# Shaping a minibinder against a sedge sugar transferase

The target is a nucleotide-diphospho-sugar transferase family protein from the sedge Rhynchospora pubera, possibly just one domain of it. The site combines the strand and loop at the start of its sequence with a nearby helical surface rich in leucines and positive charges.

Target sequence: MDVLWFRNPLRHIAITSDFAFASDFFFGDEDQIEPSAPNGGFMYVKSSNKTIEFFKNWQDQRVNYPDKHDQDVLNNIKVEFSKKFQVKMQFVNTLYTAGFCEMSKDISKVCTVHANCCVGLQAKLLDLRSILDDWKAYKSIPPWAKEKGTFRFRDHGICIHPIKK

The starting binder has 82 residues: SDRPFDVIIAHDPDDFDAAVDKLDSLSEENKELIKDLLRDLAADTDGAMSSPDDEDGSFPNALTVEDNGRRYLFILDDDLSS

Structure prediction before any mutation:
Amino acid sequence: MDVLWFRNPLRHIAITSDFAFASDFFFGDEDQIEPSAPNGGFMYVKSSNKTIEFFKNWQDQRVNYPDKHDQDVLNNIKVEFSKKFQVKMQFVNTLYTAGFCEMSKDISKVCTVHANCCVGLQAKLLDLRSILDDWKAYKSIPPWAKEKGTFRFRDHGICIHPIKK
Amino acid sequence: SDRPFDVIIAHDPDDFDAAVDKLDSLSEENKELIKDLLRDLAADTDGAMSSPDDEDGSFPNALTVEDNGRRYLFILDDDLSS
């Protein structure tokens, strides 16, 4: 779980959500949970009897998925259990909670960058440094120039450009 | 996972060097990369051109790292209110 935090992502969680997750990819609807896969870059849980029951049953499912990570278990049960326990799940737009699988399209909106879809801590740290360099360059742009356009992270790094040879 | 983060809070990025050096699960190469990232995060506030409309105010920059099943949270403690 290797994450750079630039802005407060909690502002992008709907007040009605019981759970909110980052995802490797955003599919255009924060309420559409079936195609979305949670990742470890960000998780929010509203404390309630419903979410406690959901969490207990999620942990119990590990016996049915002994070779899977907790995120994978959640991905298999999310639709059934959200209905069963009456919880609302939100998958936050990668515009705000971004990562190496799908980077934010707009630096002015990004809150977090997760070094997902990459193997090796050194590679992750090097690419996070490249992200931070782009963030700092964006922050140095005069305010009037920021209003004139949209700013994106450059396409670079070991994790984004795998070397096949 | 249910393990808590090893939380490191400092007022000055130079204080992170000593804390990072104590993290024996990290290779020396990864320790140096983390120190460099933390210095760059600290320098992020050096904005003569900073926008007054970064509307979140003073949100602290932070870095989380996971290595060998251990989790680390580094926070620049410049103005965190409880």
């Amino acid at each position: 779980m290797d994450v750079l935090w630039f802005r407060n992502p909690l502002r992008h969680i709907a007040i009605t959500s019981d759970f909110a997750f980052a995802s490797d990819f955003f599919f255009g609807d924060e309420d559409q949970i079936e195609p979305s896969a949670p990742n470890g870059g960000f998780m929010y849980v509203k404390s309630s009897n419903k979410t406690i029951e959901f969490f207990k049953n999620w942990q119990d499912q590990r016996v049915n998925y002994p070779d899977k990570h907790d995120q994978d278990v959640l991905n298999n049960i999310k639709v059934e259990f959200s209905k069963k326990f009456q919880v609302k799940m939100q998958f936050v737009n990668t515009l705000y909670t971004a990562g190496f699988c799908e980077m934010s399209k707009d630096i002015s909106k990004v809150c977090t960058v997760h070094a997902n879809c990459c193997v090796g801590l050194q590679a992750k740290l090097l690419d996070l440094r490249s992200i931070l360099d782009d963030w700092k360059a964006y922050k140095s742009i005069p305010p009037w120039a920021k209003e004139k356009g949209t700013f994106r992270f450059r396409d670079h790094g070991i994790c984004i450009h795998p070397i096949k040879k | 996972s249910d393990r808590p983060f090893d939380v490191i809070i400092a007022h000055d990025p130079d204080d992170f060097d000593a804390a990072v050096d104590k993290l024996d699960s990290l290779s020396e190469e990864n320790k140096e990369l983390i120190k460099d990232l933390l210095r760059d995060l600290a320098a992020d506030t050096d904005g003569a051109m900073s926008s007054p409309d970064d509307e979140d105010g003073s949100f602290p920059n932070a870095l989380t790292v996971e290595d060998n099943g251990r989790r680390y949270l580094f926070i620049l403690d410049d103005d965190l209110s409880s």

Every structure and binding effect here is computed, and none has been measured. Each step edits the template, meaning the best binder so far, and is compared with it. The first template has no reliably predicted position on the target.

## The binder's second helix and its neighbors

Step 1 changes Asp36 to Ser in the binder's second helix and Phe59 to Leu in the loop after it. Following these edits, the binder is predicted to bind about as strongly as before. One edit removes a charge and the other an aromatic ring, but neither version docks convincingly, so there are no contacts to compare. The template stays.

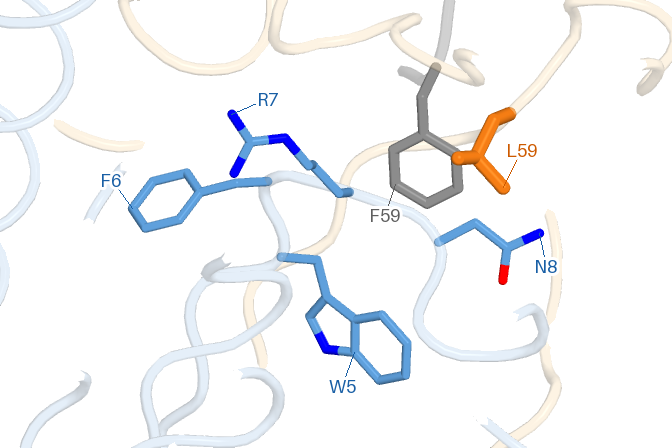
Phe59 to Leu near target Trp5, Phe6, Arg7 and Asn8, with the old side chain gray, the new one orange and target residues blue. Dashes in these pictures mark polar contacts in a single prediction; some don't hold up in repeat predictions, and the text doesn't count them.

In step 2, Asp40 to Gln neutralizes a charge on that helix, and Leu63 to Trp adds bulk to the second strand. This variant shows poorer predicted binding. Its placement remains uncertain, so contacts cannot tell us which edit is responsible, and both are dropped.

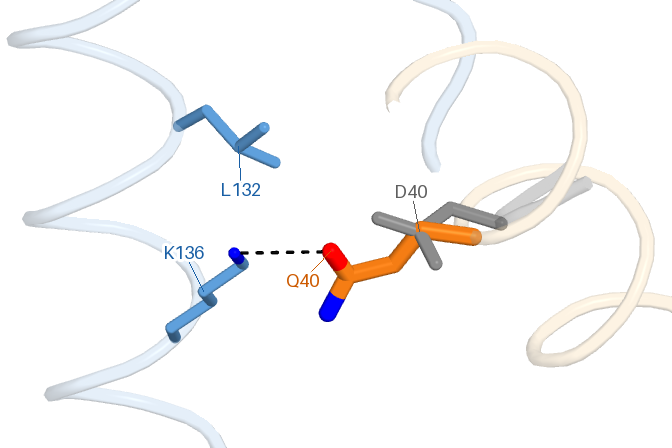
Asp40 to Gln near target Leu132 and Lys136, with the old binder laid onto the new pose.

Step 3 pairs Asn30 to Met, in the helix, with Asp56 to Ile, in the loop. Judged against the template, the variant's predicted hold is looser. Both edits swap polar groups for greasy ones, which generally need a nonpolar partner, but no dependable pose shows what they meet. Neither is kept.

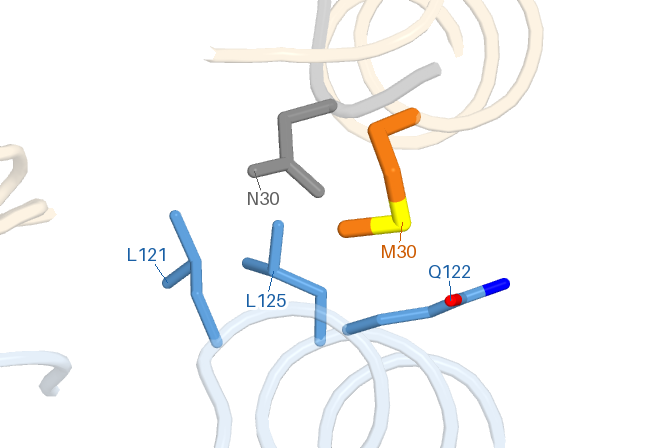
Asn30 to Met near target Leu121, Gln122 and Leu125.

After step 4, Asp36 to Ala in the helix and Pro52 to Leu in the loop, predicted binding is about as strong as before. Alanine suits helices and losing proline frees the backbone, yet the binder still finds no definite seat. The template stands.

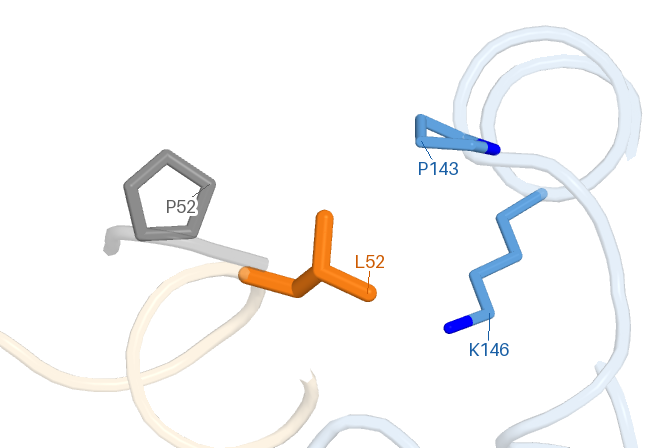
Pro52 to Leu near target Pro143 and Lys146, with the old binder laid onto the new pose.

Step 5 makes Phe5 to Ile in the first strand and Asp44 to Glu in the helix. The variant shows essentially unchanged predicted binding. These edits preserve hydrophobicity and negative charge, respectively, and the docking stays unresolved. Neither goes forward.

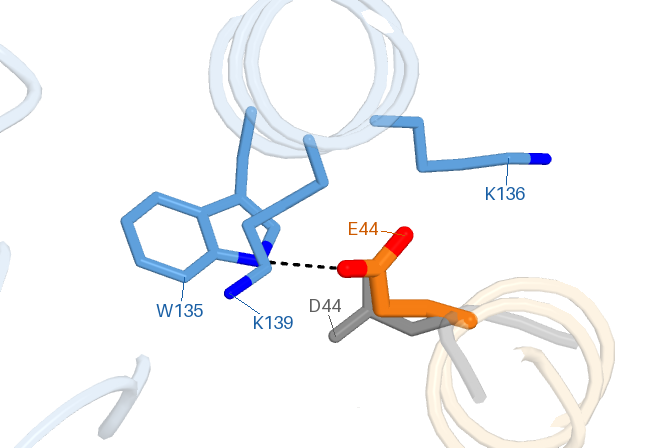
Asp44 to Glu near target Trp135, Lys136 and Lys139.

Step 6 puts two edits in the helix, Ile34 to Phe and Asp40 to Met. The modelled hold is looser than the template's, and both are discarded. Both replacements for Asp40 have now accompanied a decline, which may mean its charge is useful, although each came with another edit and no trustworthy pose.

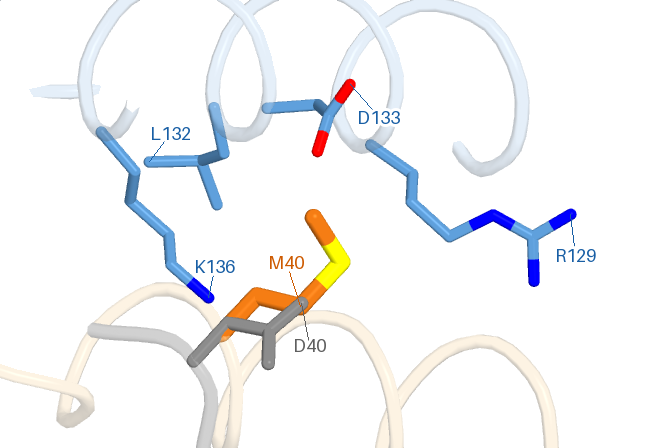
Asp40 to Met near target Arg129, Leu132, Asp133 and Lys136.

With step 7's Leu37 to Phe in the helix and Ala62 to Lys in the second strand, the binder is expected to bind about as well as before. The added ring and positive charge bring no clear interface, so the starting design remains the template.

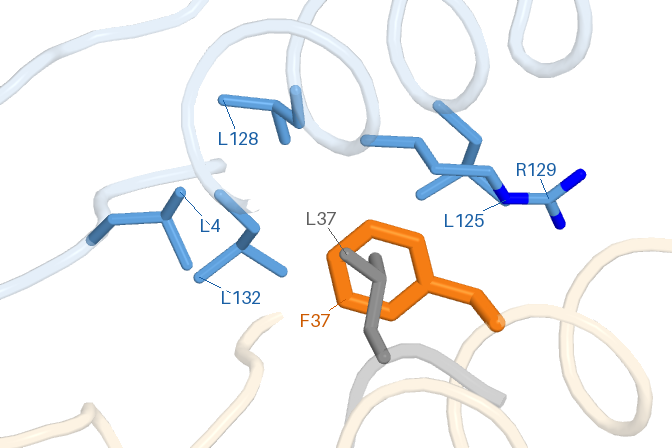
Leu37 to Phe near target Leu4, Leu125, Leu128, Arg129 and Leu132.

## Facing the target's opening strand and loop

Step 8 combines Arg3 to Leu, near the binder's start, with Asn61 to Tyr in the second strand. This variant shows better predicted binding and becomes the template. For the first time, the binder has a well-defined position. Tyr61 rests against target Phe6 and Trp135 and hydrogen bonds to Trp135 and Lys139, while Leu3 makes no lasting contact.

Tyrosine offers a ring for aromatic neighbors and a hydroxyl for polar ones, so it may tie the two halves of the site together. That makes it the likelier contributor, though the edits are not tested separately.

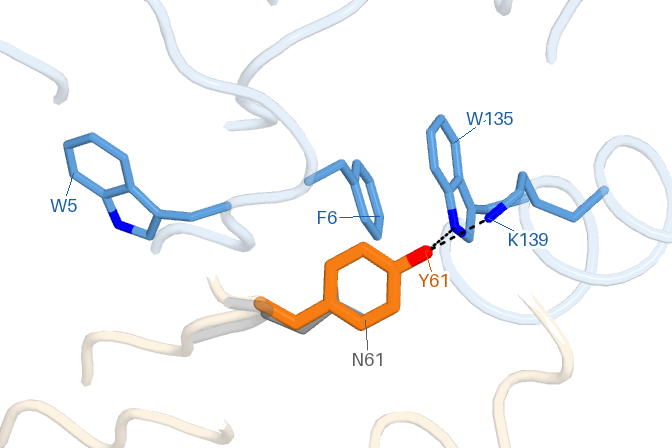
Asn61 to Tyr near target Trp5, Phe6, Trp135 and Lys139.

Step 9 changes Asn30 to Asp in the helix and Phe59 to Ala in the loop. Against the new template, the predicted hold is looser, and the pose becomes uncertain. In the template, Asn30 lies against target Leu121 and Leu125, and Phe59 spans target Trp5 through Asn8. A charge beside leucines could be costly, as could losing the ring, and this pair cannot distinguish them. Both edits are dropped.

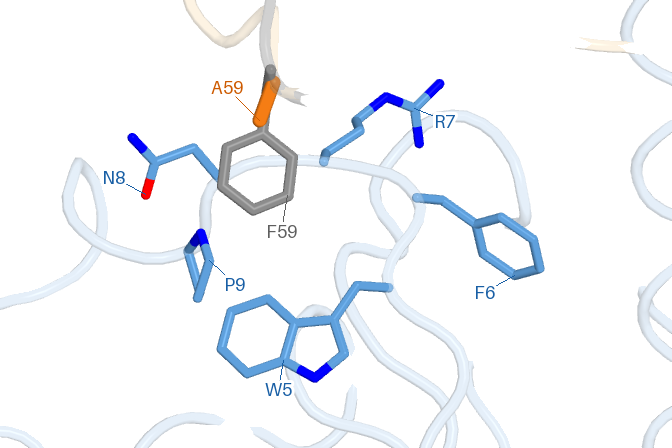
Phe59 to Ala near target Trp5, Phe6, Arg7, Asn8 and Pro9.

Following step 10, with Ile34 to Ser and Asp46 to Asn in the helix and Arg71 to Ala in the third strand, the binder is predicted to bind far more weakly. No reliable pose survives, and the template stays. There, Ile34 touches target Leu125, Arg71 touches target Met1, and Asp46 has no consistent partner. Shortening the two contacting side chains plausibly removes useful packing.

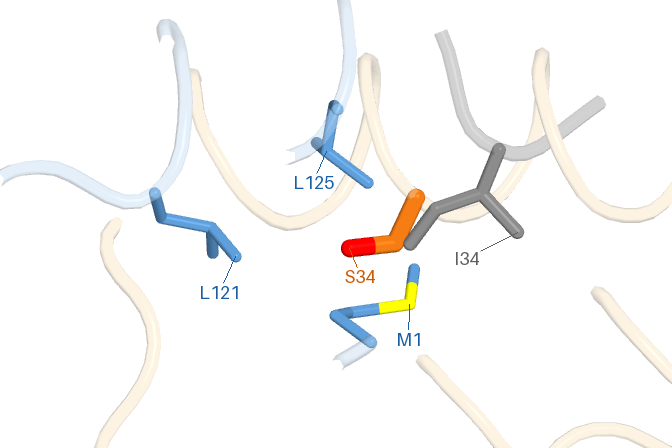
Ile34 to Ser near target Met1, Leu121 and Leu125.

Step 11 makes Asp53 to Asn in the loop and Leu63 to Val in the second strand. The variant shows much poorer predicted binding, loses its defined position and is set aside. The template's Asp53 has no regular partner, whereas Leu63 sits against target Leu4. With tryptophan also appearing in a weaker variant, this spot may need leucine's particular size and shape.

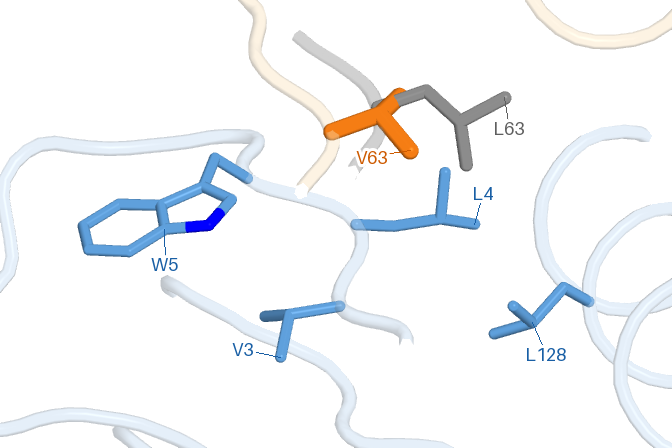
Leu63 to Val near target Val3, Leu4, Trp5 and Leu128.

## The binder's long loop and the surfaces beside it

Step 12 brings Asp44 to Leu in the helix, plus Ser58 to Asp and Phe59 to Ser in the loop. The modelled hold is firmer than the template's, and all three edits carry forward. Position 44 gives up a hydrogen bond to target Trp135 and a salt bridge to Lys139, instead packing against Lys136, whose long carbon chain can suit leucine. Position 58 has no stable contact before or after, and Ser59 keeps only target Asn8 from the old ring's partners.

The helix contacts shift too: binder Leu37 moves from target Leu125 to Leu132, Asn30 replaces Leu33 against target Gln122, and Asp36 trades its salt bridge with target Arg129 for a backbone hydrogen bond. No single edit can claim the gain, but Phe59 is dispensable here, which casts more suspicion on Asn30 to Asp in step 9.

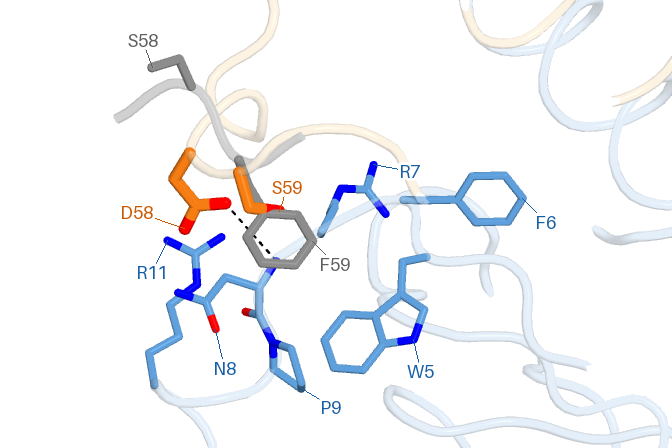
Phe59 to Ser and Ser58 to Asp near target Trp5, Phe6, Arg7, Asn8 and Arg11.

After step 13, Asp46 to Asn in the helix and Pro60 to Ile in the loop, the binder is predicted to bind more strongly, and it becomes the template. Position 46 still has no steady partner. Pro60 only grazed target Trp5, but Ile60 packs against Asn8 and forms a backbone hydrogen bond with Phe6. Proline lacks a backbone NH and restricts the chain, so replacing it may let the two backbones pair.

Nearby, binder Leu44 reaches target Trp135, Glu55 hydrogen bonds to target Tyr138, and Asp53 takes over from Asp54 in bridging to target Lys139. Binder Asp56 and Ser59 lose their packing on target Arg7 and Asn8, respectively.

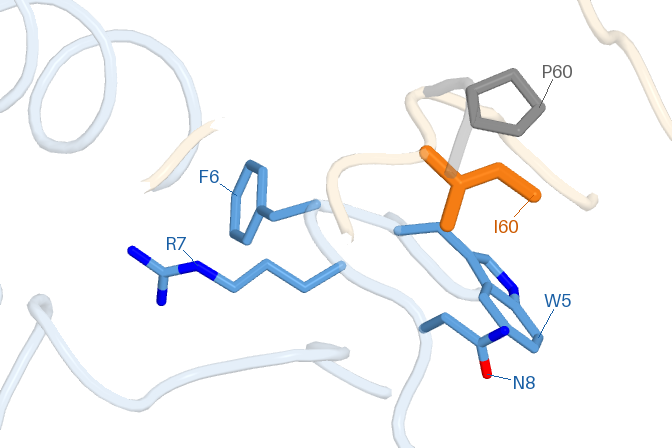
Pro60 to Ile near target Trp5, Phe6, Arg7 and Asn8.

## Around the target's Met1, Leu4 and Gln122

Step 14 changes Leu63 to Arg in the second strand and Arg71 to Ile in the third. This variant shows far poorer predicted binding and no credible pose, so it is dropped. The original residues touch target Leu4 and Met1, respectively. A long, charged arginine seems a poor match for Leu4, though Arg71 is also replaced in step 10's steep decline, so either edit could matter.

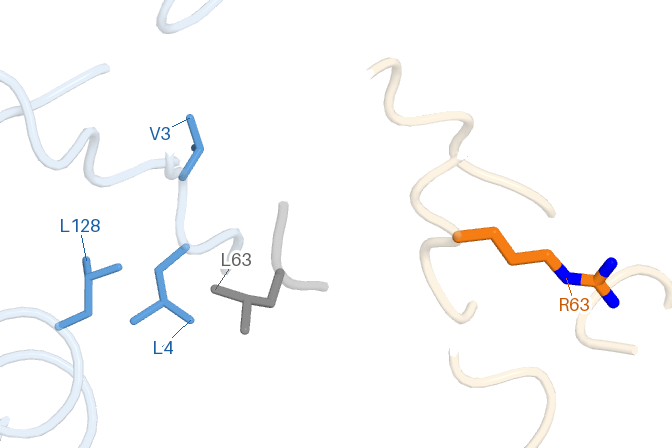
Leu63 to Arg near target Val3, Leu4 and Leu128, with the variant laid onto the earlier design's pose.

Step 15 combines Glu29 to Lys in the helix, Asp53 to Leu in the loop and Asp67 to Asn in the second strand. The predicted hold is looser, and the template stays. Position 29 exchanges a hydrogen bond to target Gln122 for simple packing, and position 53 loses its salt bridge to target Lys139. Binder Glu55 also lets go of target Tyr138 and Lys139. These losses may outweigh Asn67's new contact with target Leu121 and Asp56's new salt bridge to target Arg7.

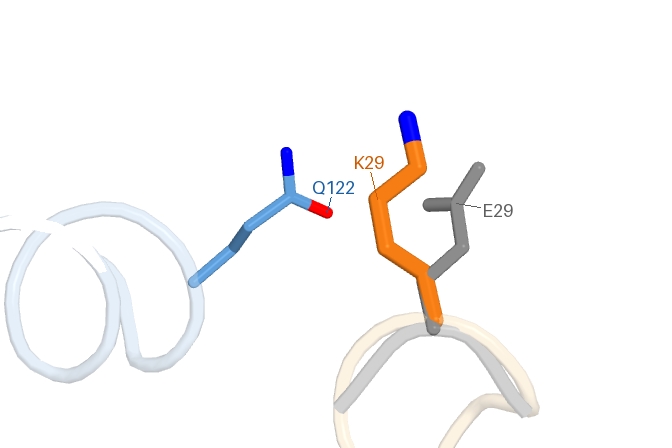
Glu29 to Lys beside target Gln122.

Following step 16, Phe5 to Met in the first strand and Leu76 to Ala in the third, the binder is expected to bind more strongly, and both edits are kept. Met5 only brushes target Met1, which Phe5 packed against. Position 76 has no persistent target contact either way, and binder Glu55 loses its salt bridge to target Lys139. The contacts do not explain this gain.

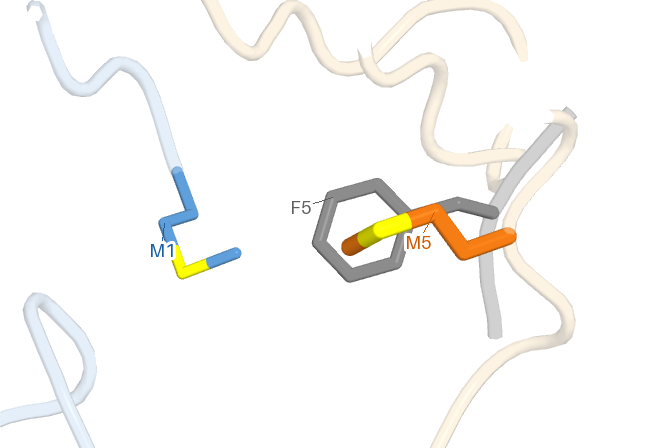
Phe5 to Met beside target Met1.

## What this target wants

The best design comes from step 16 and carries the edits of steps 8, 12, 13 and 16. It has a confidently modelled interface and far better predicted binding than the start.

Final sequence: SDLPMDVIIAHDPDDFDAAVDKLDSLSEENKELIKDLLRDLAALTNGAMSSPDDEDGDSIYALTVEDNGRRYLFIADDDLSS

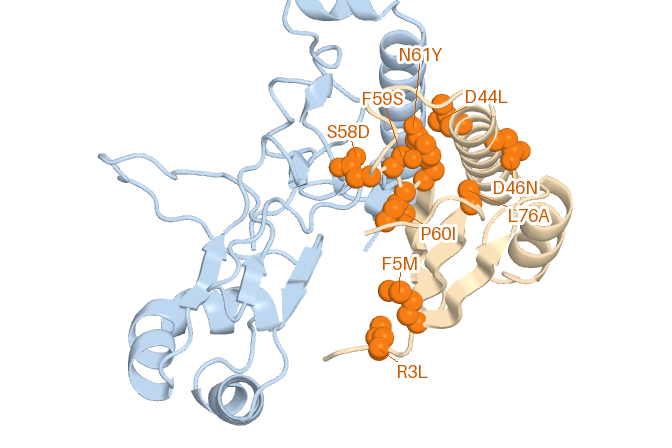
The final complex, with the target pale blue, the binder pale orange and side chains that differ from the start as orange spheres.

The predictions favor a binder that pairs with the target's opening strand and loop. Binder Asp58, Ile60, Ala62 and Thr64 make backbone hydrogen bonds with target Asn8, Phe6, Trp5 and Val3, respectively. Within that stretch, the favored side chains are tyrosine at 61, against target Phe6 and Trp135, and leucine at 63, against target Leu4.

They also favor a largely nonpolar helix face. Binder Leu33, Ile34, Leu37, Leu41 and Leu44 cover the target's surface from Leu125 to Lys136, with neutral Asn30 beside target Leu121. Acidic side chains meet the surrounding positive charges: binder Asp40 pairs with target Arg129 and Lys136 despite the nearby Asp133, Asp53 and Asp56 with Lys139, Glu55 with Arg7 and Lys146, and Asp58 with Arg11.

The predictions argue against proline at binder position 60, replacing Asn30, Ile34, Leu63 or Arg71, and removing the charge at 40 or 53. Because every step combines edits, each of these preferences remains an inference.